# Shaping a small helical binder for DNA primase

The starting design is a 78-residue minibinder that lays two helices against strands and loops of its target, DNA primase.

Target sequence: MMNGEELLLKAHLLSRGFDADRLRVVLGAGVATFYLWGFDGKLRGYQHYRPHAEKNCKNPKDARYFTRTTRPCLWGLEYLPSSGVVFVTESIFKAVALMNCGFNAVSALGSNIPADLWQQMSLLPYEWVCAGDNDKAGLKFSKTFTRGFVSNDLDELCEEEITYLARKFTR

Starting binder: SLSPAEAAIEYAEMLAEQFKEGELSRKEIEELFDGIAVPFEPYAEELRELAKKFAGGEITAEEFVERVKEIVEAYARS

Co-folded model of the target and the binder:
Amino acid sequence: MMNGEELLLKAHLLSRGFDADRLRVVLGAGVATFYLWGFDGKLRGYQHYRPHAEKNCKNPKDARYFTRTTRPCLWGLEYLPSSGVVFVTESIFKAVALMNCGFNAVSALGSNIPADLWQQMSLLPYEWVCAGDNDKAGLKFSKTFTRGFVSNDLDELCEEEITYLARKFTR
Amino acid sequence: SLSPAEAAIEYAEMLAEQFKEGELSRKEIEELFDGIAVPFEPYAEELRELAKKFAGGEITAEEFVERVKEIVEAYARS
Repeated sequence: MMNGEELLLKAHLLSRGFDADRLRVVLGAGVATFYLWGFDGKLRGYQHYRPHAEKNCKNPKDARYFTRTTRPCLWGLEYLPSSGVVFVTESIFKAVALMNCGFNAVSALGSNIPADLWQQMSLLPYEWVCAGDNDKAGLKFSKTFTRGFVSNDLDELCEEEITYLARKFTR
Repeated sequence: SLSPAEAAIEYAEMLAEQFKEGELSRKEIEELFDGIAVPFEPYAEELRELAKKFAGGEITAEEFVERVKEIVEAYARS
């Protein structure tokens, strides 16, 4: 049973392209919780999304986005095929935007991929392609990849625009 | 799709087993379980306390999971 607050949050997620009927999320208390699976397939973190909260808060746990991991994680590993090209984004909604267009994508949940996360990624049979933001943090993010693109508001682009940006990297 | 209660029970079982096996520190199980607890307000503090008792050895993994189940099912009824 889903109460009215949960239904509104579900509808909000869908308005951002995230279909809670197809993608895993837990909704409650005005919070969407995205669980993060480690490279060992075990629960290793989460991200809380509070759409109505401030982006920066005195207590970080109250912010619009709060991420906690105990091991290197990417959002979306569980949806990937066994091999191939995978786009890496800075946010879940941008990864979902690519997924909705038929591309494989994950999110690093930020603009920095630390060395231990990169090390885990390098062990997998994927080509990791940048799908970063077109700003200072996104440019720094893109420098850790051999190829890819940056864009403004990827999660707000239409399918044709997203496909135009991504298709040349999937051969 | 996974209901909040189903998710909490499944993840509590997984975390308890990892803790018993020594894969998680006391701090780590409390931090991960905090993320599980948040969607269940007003019961979130009760769930956090339960994780602390389990991490501290006051209750068994089986008791921890059963108590989590009781709380999240009570939430689902309210």

On the binder's first helix, Tyr11, Met14 and Leu15 cover a patch formed by target Tyr35, Trp37 and Leu43. On the second, Leu32 rests against target Arg44 and Thr70, flanked by acidic residues that pair with target arginines and a lysine.

All structures and outcomes here are computed predictions, not measurements. Every replacement is in the binder, and each step builds on the best design so far.

## Step 1: leucine 2 to phenylalanine, leucine 32 to tryptophan, aspartate 34 to glutamate

Q: Which is predicted to bind more tightly, this variant or the starting design?

A: The starting design, by far. Phe2, in a loop, gains contact with target Arg24 and Tyr35, and Glu34 keeps the salt bridge to target Lys61. Trp32 trades target Thr70 for Gly45, while binder Tyr11, Leu15 and Glu31 lose packing. Added bulk may disturb the fit.

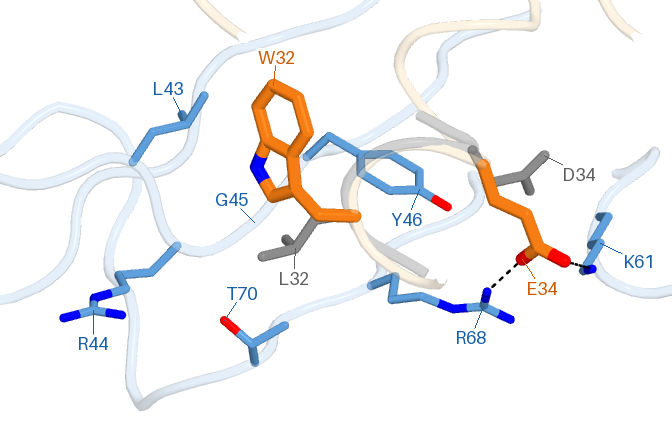
Trp32 and Glu34 near target Arg44, Gly45 and Lys61, with old side chains gray, new ones orange and target residues blue. Dashes in these pictures mark polar contacts in a single prediction; the text follows the consensus of the predictions, so the two can differ.

## Step 2: leucine 32 to methionine, glycine 35 to leucine

Q: Is this pair a predicted upgrade?

A: No, a large downgrade. Met32 adds target Leu43 and Gly45, and Leu35 reaches target Thr33, Tyr35 and Tyr46. However, the glycine's backbone hydrogen bond to target His48 disappears, and binder Ile36, Pro39 and Glu41 lose contacts. A side chain at 35 may wedge the second helix away.

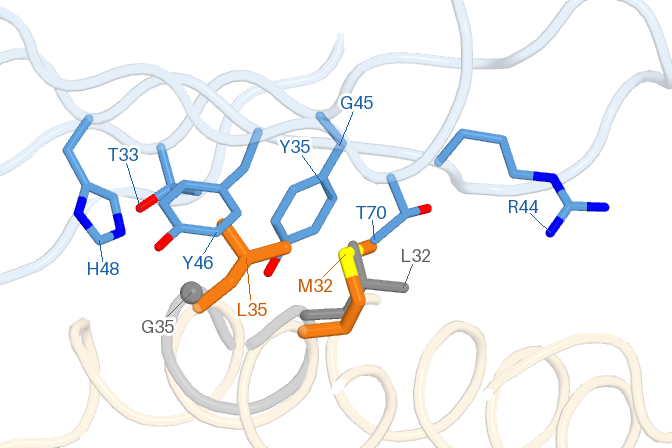
Met32 and Leu35 near target Tyr35, Arg44 and Tyr46.

## Step 3: proline 4 to valine, leucine 15 to isoleucine, glutamate 28 to lysine

Q: Do these replacements do anything to predicted binding?

A: Yes, they weaken it greatly. No reliable pose emerges, so the new contacts are unknown. Pro4 and Leu15 normally touch target Val26 and Leu43. Glu28 pairs with target Arg71, which could repel a lysine.

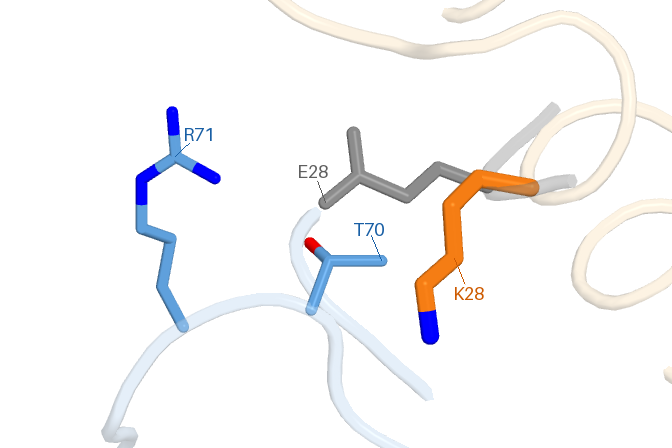
Glutamate 28 to lysine, with target Thr70 and Arg71.

## Step 4: proline 4 to arginine, leucine 32 to tryptophan

Q: Does this pair compromise predicted binding?

A: Yes, severely. Arg4 exchanges packing on target Val26 for a salt bridge with Glu6, and Trp32 extends to target Gly45, Tyr46 and Thr69. Meanwhile binder Glu28 loses target Thr70 and Arg71, and binder Glu31 stops packing against Arg68. The large ring may displace its neighbors, though it is never tested alone.

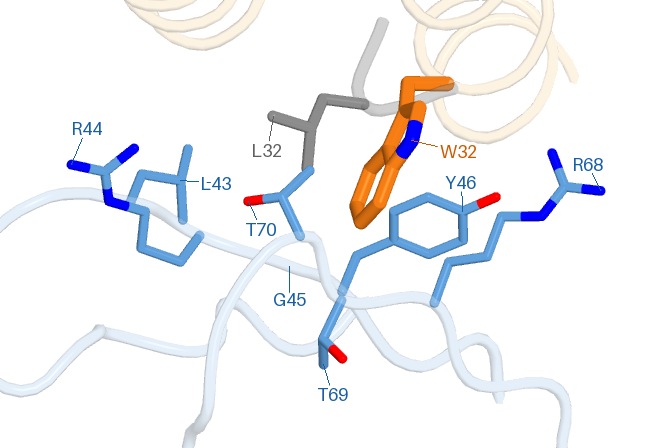
Trp32 among target Arg44, Tyr46, Thr69 and Thr70.

## Step 5: valine 38 to alanine, glutamate 41 to arginine

Q: What does this pair do to predicted affinity?

A: It raises it, and both replacements carry forward. Ending the second helix, Val38 sits against target Val31 and His48, whereas Ala38 only grazes His48 and Arg50. On the third helix, Glu41 touches target Ala29, while Arg41 lies near the like-charged Arg50. These contacts do not explain the gain.

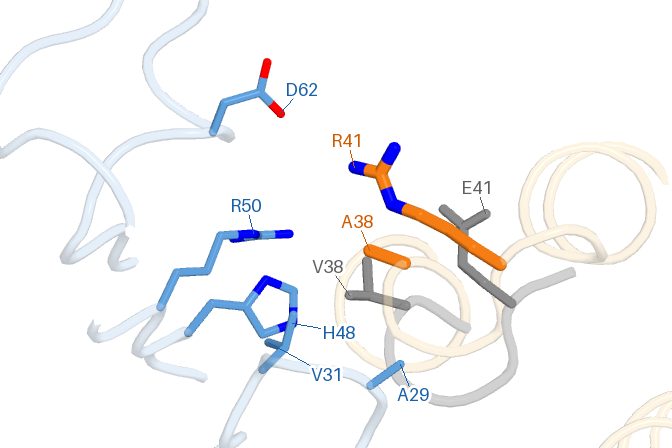
Ala38 and Arg41 near target Val31, His48 and Arg50.

## Step 6: leucine 32 to isoleucine

Q: Say we make this one replacement. Is the prediction a gain, a loss or no real change?

A: A large loss. Ile32 keeps target Arg44 and Thr70 and adds Leu43, but binder Leu15 loses Leu43 and binder Gln18 loses its hydrogen bond to Arg44. New salt bridges elsewhere do not compensate. Isoleucine branches next to the backbone, which may fit this helical site poorly.

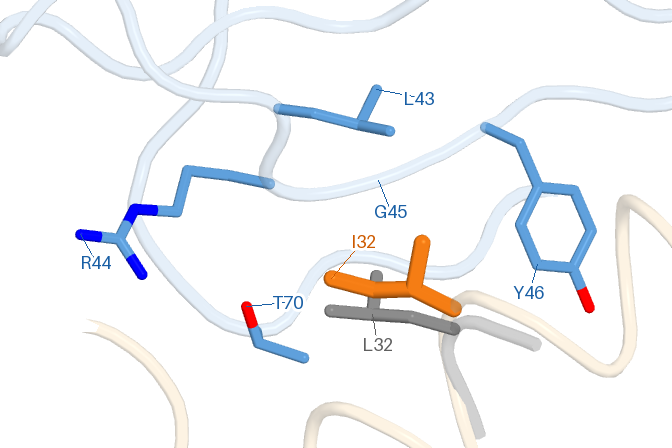
Ile32 beside target Leu43, Arg44 and Thr70.

## Step 7: tyrosine 11 to isoleucine, leucine 15 to proline, glutamate 28 to asparagine

Q: Which should bind more tightly, this variant or the best design so far?

A: The best design so far, by a wide margin, and the variant's placement is uncertain. It gives up the ring that covers target Tyr35, Trp37 and Leu43, and the charge facing Arg71. Proline, lacking a backbone hydrogen-bond donor, may also distort the first helix.

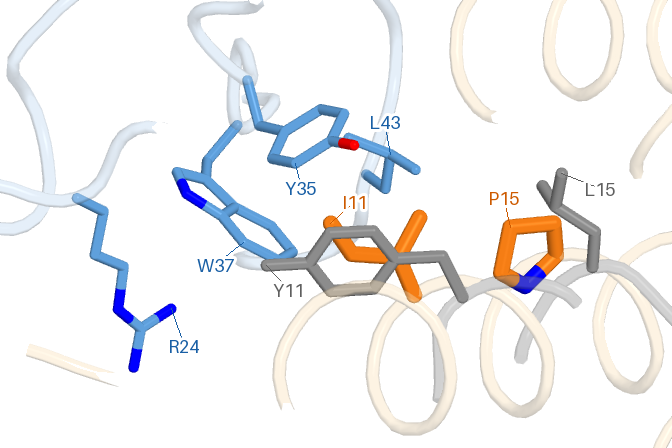
Tyrosine 11 to isoleucine and leucine 15 to proline, with target Tyr35, Trp37 and Leu43.

## Step 8: leucine 32 to phenylalanine

Q: Is this replacement a predicted upgrade?

A: Yes, and it carries forward. Phe32 keeps target Arg44 and Thr70, adds Gly45 and Tyr46, and hydrogen-bonds through its backbone to target Tyr35. Binder Tyr11 also trades target Trp37 for Val26. Glycine leaves a strand's surface exposed, so a flat ring may settle there better than aliphatic chains do, without tryptophan's bulk.

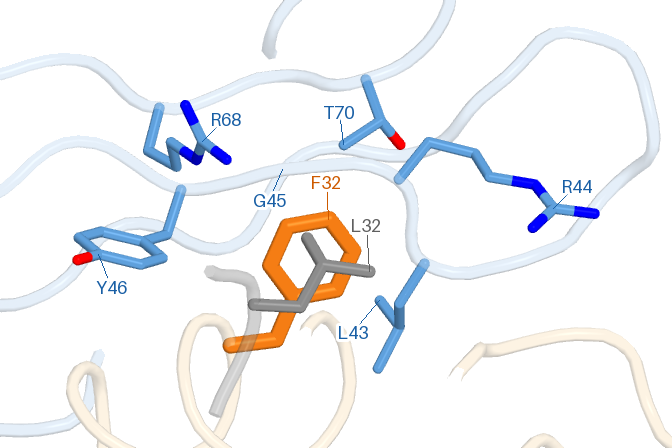
Phe32 against target Arg44, Gly45, Tyr46 and Thr70.

## Step 9: isoleucine 29 to valine, aspartate 34 to glutamate, alanine 51 to isoleucine

Q: Do these replacements change predicted binding at all?

A: Yes, they strengthen it, and all three stay. The longer Glu34 retains the backbone hydrogen bond to target His48 and adds packing against Tyr46. Positions 29 and 51, on the second and third helices, make no lasting target contact before or after, but might affect the binder's own packing. The credit cannot be divided.

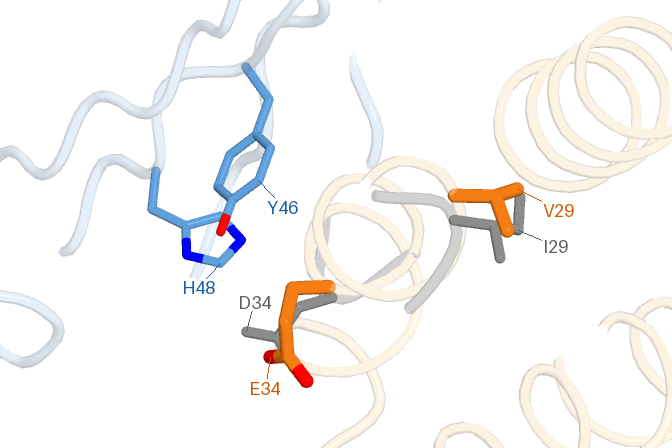
Glu34 and Val29, with target Tyr46 and His48.

## Step 10: glutamate 10 to arginine, glutamate 28 to alanine, glutamate 31 to lysine

Q: Do these replacements compromise predicted binding?

A: Yes, heavily. Arg10 loses the salt bridge to target Arg24, Ala28 loses the hydrogen bond and packing with target Thr70, and Lys31 merely brushes target Arg68, the glutamate's partner. Positive charges probably suit these arginine-facing sites poorly.

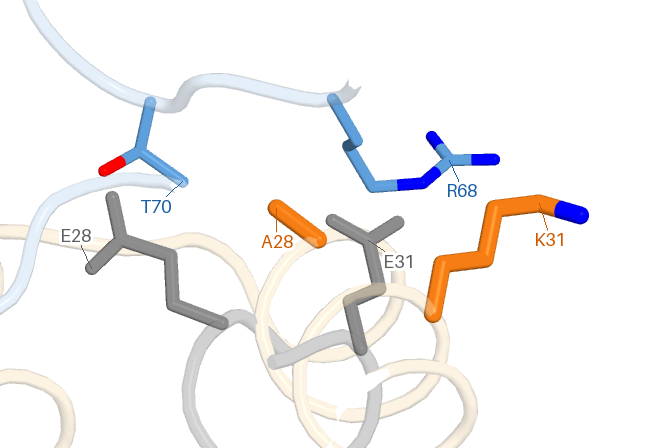
Ala28 and Lys31, with target Arg68 and Thr70.

## Step 11: proline 4 to glutamate, tyrosine 11 to isoleucine, methionine 14 to isoleucine

Q: What happens to predicted affinity?

A: It falls sharply, and the binder shifts position. Glu4 leaves target Leu27 and lies against the like-charged Glu6. Ile11 keeps only target Tyr35, losing Arg24, Val26 and Leu43, and Ile14 loses target Trp37. The shorter, branched side chains seem unable to span this patch.

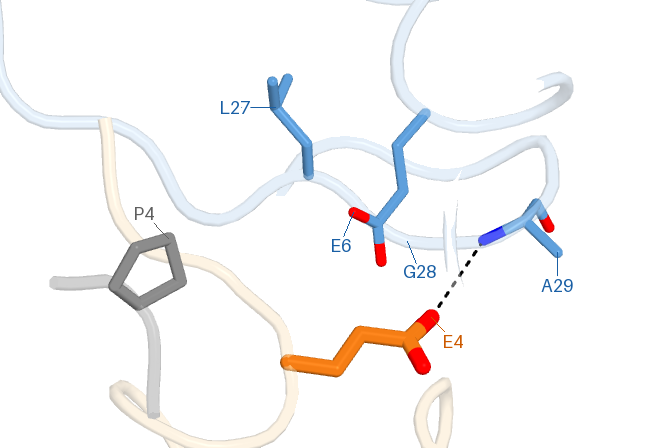
Glu4 near target Glu6 and Leu27, with the old binder laid onto the new pose.

## Step 12: methionine 14 to tyrosine, glutamate 31 to aspartate, proline 39 to aspartate

Q: Say we combine these three. Do we expect gain, loss or no real change?

A: A large loss, with no dependable pose to inspect. Met14 ordinarily touches target Trp37 and Leu43, and Glu31 pairs with Arg68. Pro39, in a loop, nestles against target Val26 and Val31, nonpolar surroundings that may disfavor aspartate.

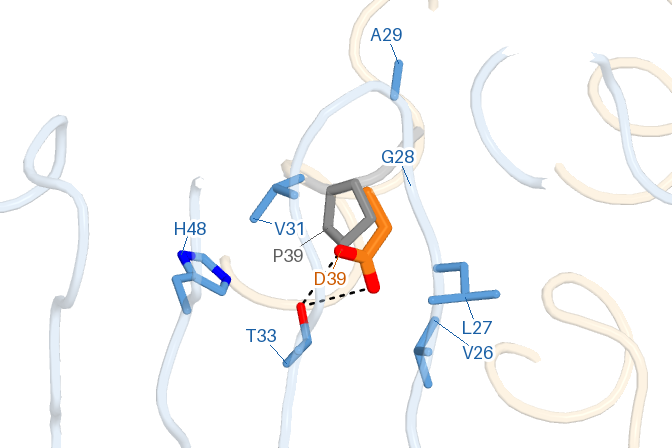
Proline 39 to aspartate, with target Val26, Ala29 and Val31.

## Step 13: alanine 7 to lysine, glutamate 31 to aspartate

Q: Which is predicted to bind more tightly, this variant or the best design so far?

A: The best design so far. Ala7, on the first helix, just skims target Val25, while Lys7 hydrogen-bonds to the backbone of target Ala20 and Leu23. Asp31 preserves the Arg68 salt bridge. Binder Leu15 loses target Tyr35, but the contacts do not clearly explain the decline.

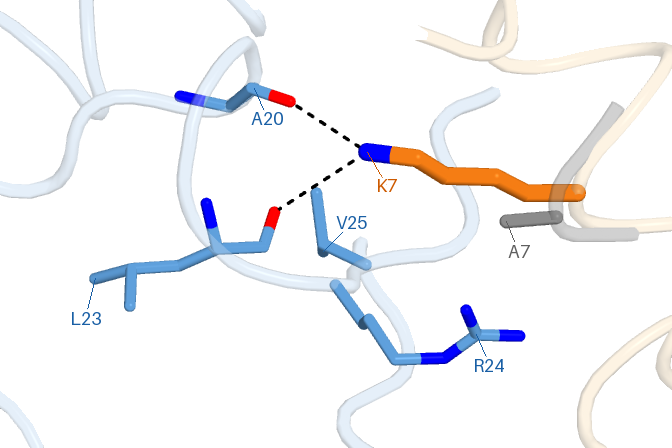
Lys7 beside target Ala20 and Leu23.

## Step 14: glutamate 23 to serine, proline 39 to glutamate, tyrosine 75 to phenylalanine

Q: Is this combination a predicted upgrade?

A: No, a steep downgrade. In the loop between the first two helices, Ser23 escapes the like charge of target Asp40 but forfeits the salt bridge to Arg44. On the fourth helix, Phe75 lacks the hydroxyl and loses hydrogen bonds to target Glu5 and Ala29. Glu39 gains hydrogen bonds to target Thr33, yet binder Glu34 loses Tyr46 and His48. Any of the three could contribute.

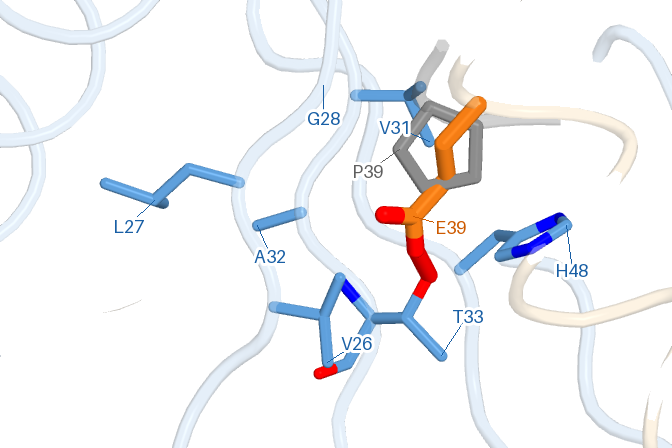
Glu39 near target Val26, Val31 and Thr33.

## Step 15: tyrosine 11 to glutamate

Q: Does this replacement do anything to predicted binding?

A: Yes, it weakens it greatly. Glu11 forms a salt bridge with target Arg24 and still touches Tyr35, but loses Val26 and Leu43. Binder Leu15 also loses target Tyr35. A charge pair apparently cannot substitute for the ring's broad coverage.

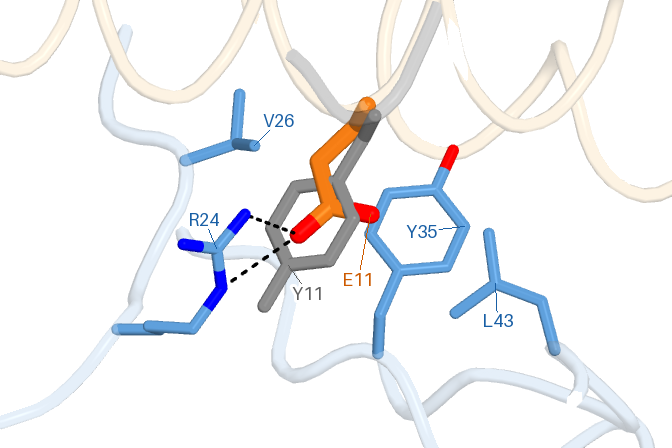
Glu11 among target Arg24, Val26, Tyr35 and Leu43.

## What this target wants

The best design overall comes from step 9 and carries Val29, Phe32, Glu34, Ala38, Arg41 and Ile51. Its interface is confidently modelled, and it is predicted to bind far better than the start.

Final binder: SLSPAEAAIEYAEMLAEQFKEGELSRKEVEEFFEGIAAPFRPYAEELRELIKKFAGGEITAEEFVERVKEIVEAYARS

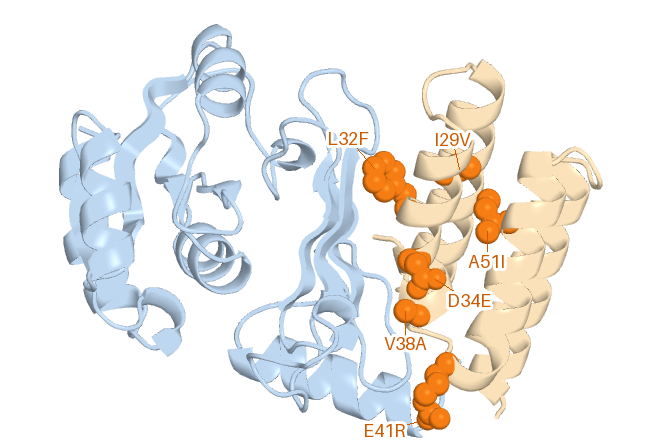
The final complex, with the target pale blue, the binder pale orange and side chains that differ from the start as orange spheres.

The predictions favor two aromatic anchors, each supported by a single replacement: binder Tyr11 across target Arg24, Val26, Tyr35 and Leu43, and binder Phe32 over target Arg44, Gly45 and Thr70.

Combined replacements give less certain support to the rest. They favor nonpolar Pro4, Met14, Leu15 and Pro39, a compact Gly35, and Tyr75 with its hydroxyl. Binder glutamates 10, 23 and 31 complement target Arg24, Arg44 and Arg68, while Glu28 hydrogen-bonds to target Thr70.

The predictions argue against isoleucine at 32, glutamate at 11, and probably bulk at 35 or positive charges facing the target's arginines. New contacts at one position often come with losses at others, so judge each replacement by the whole interface.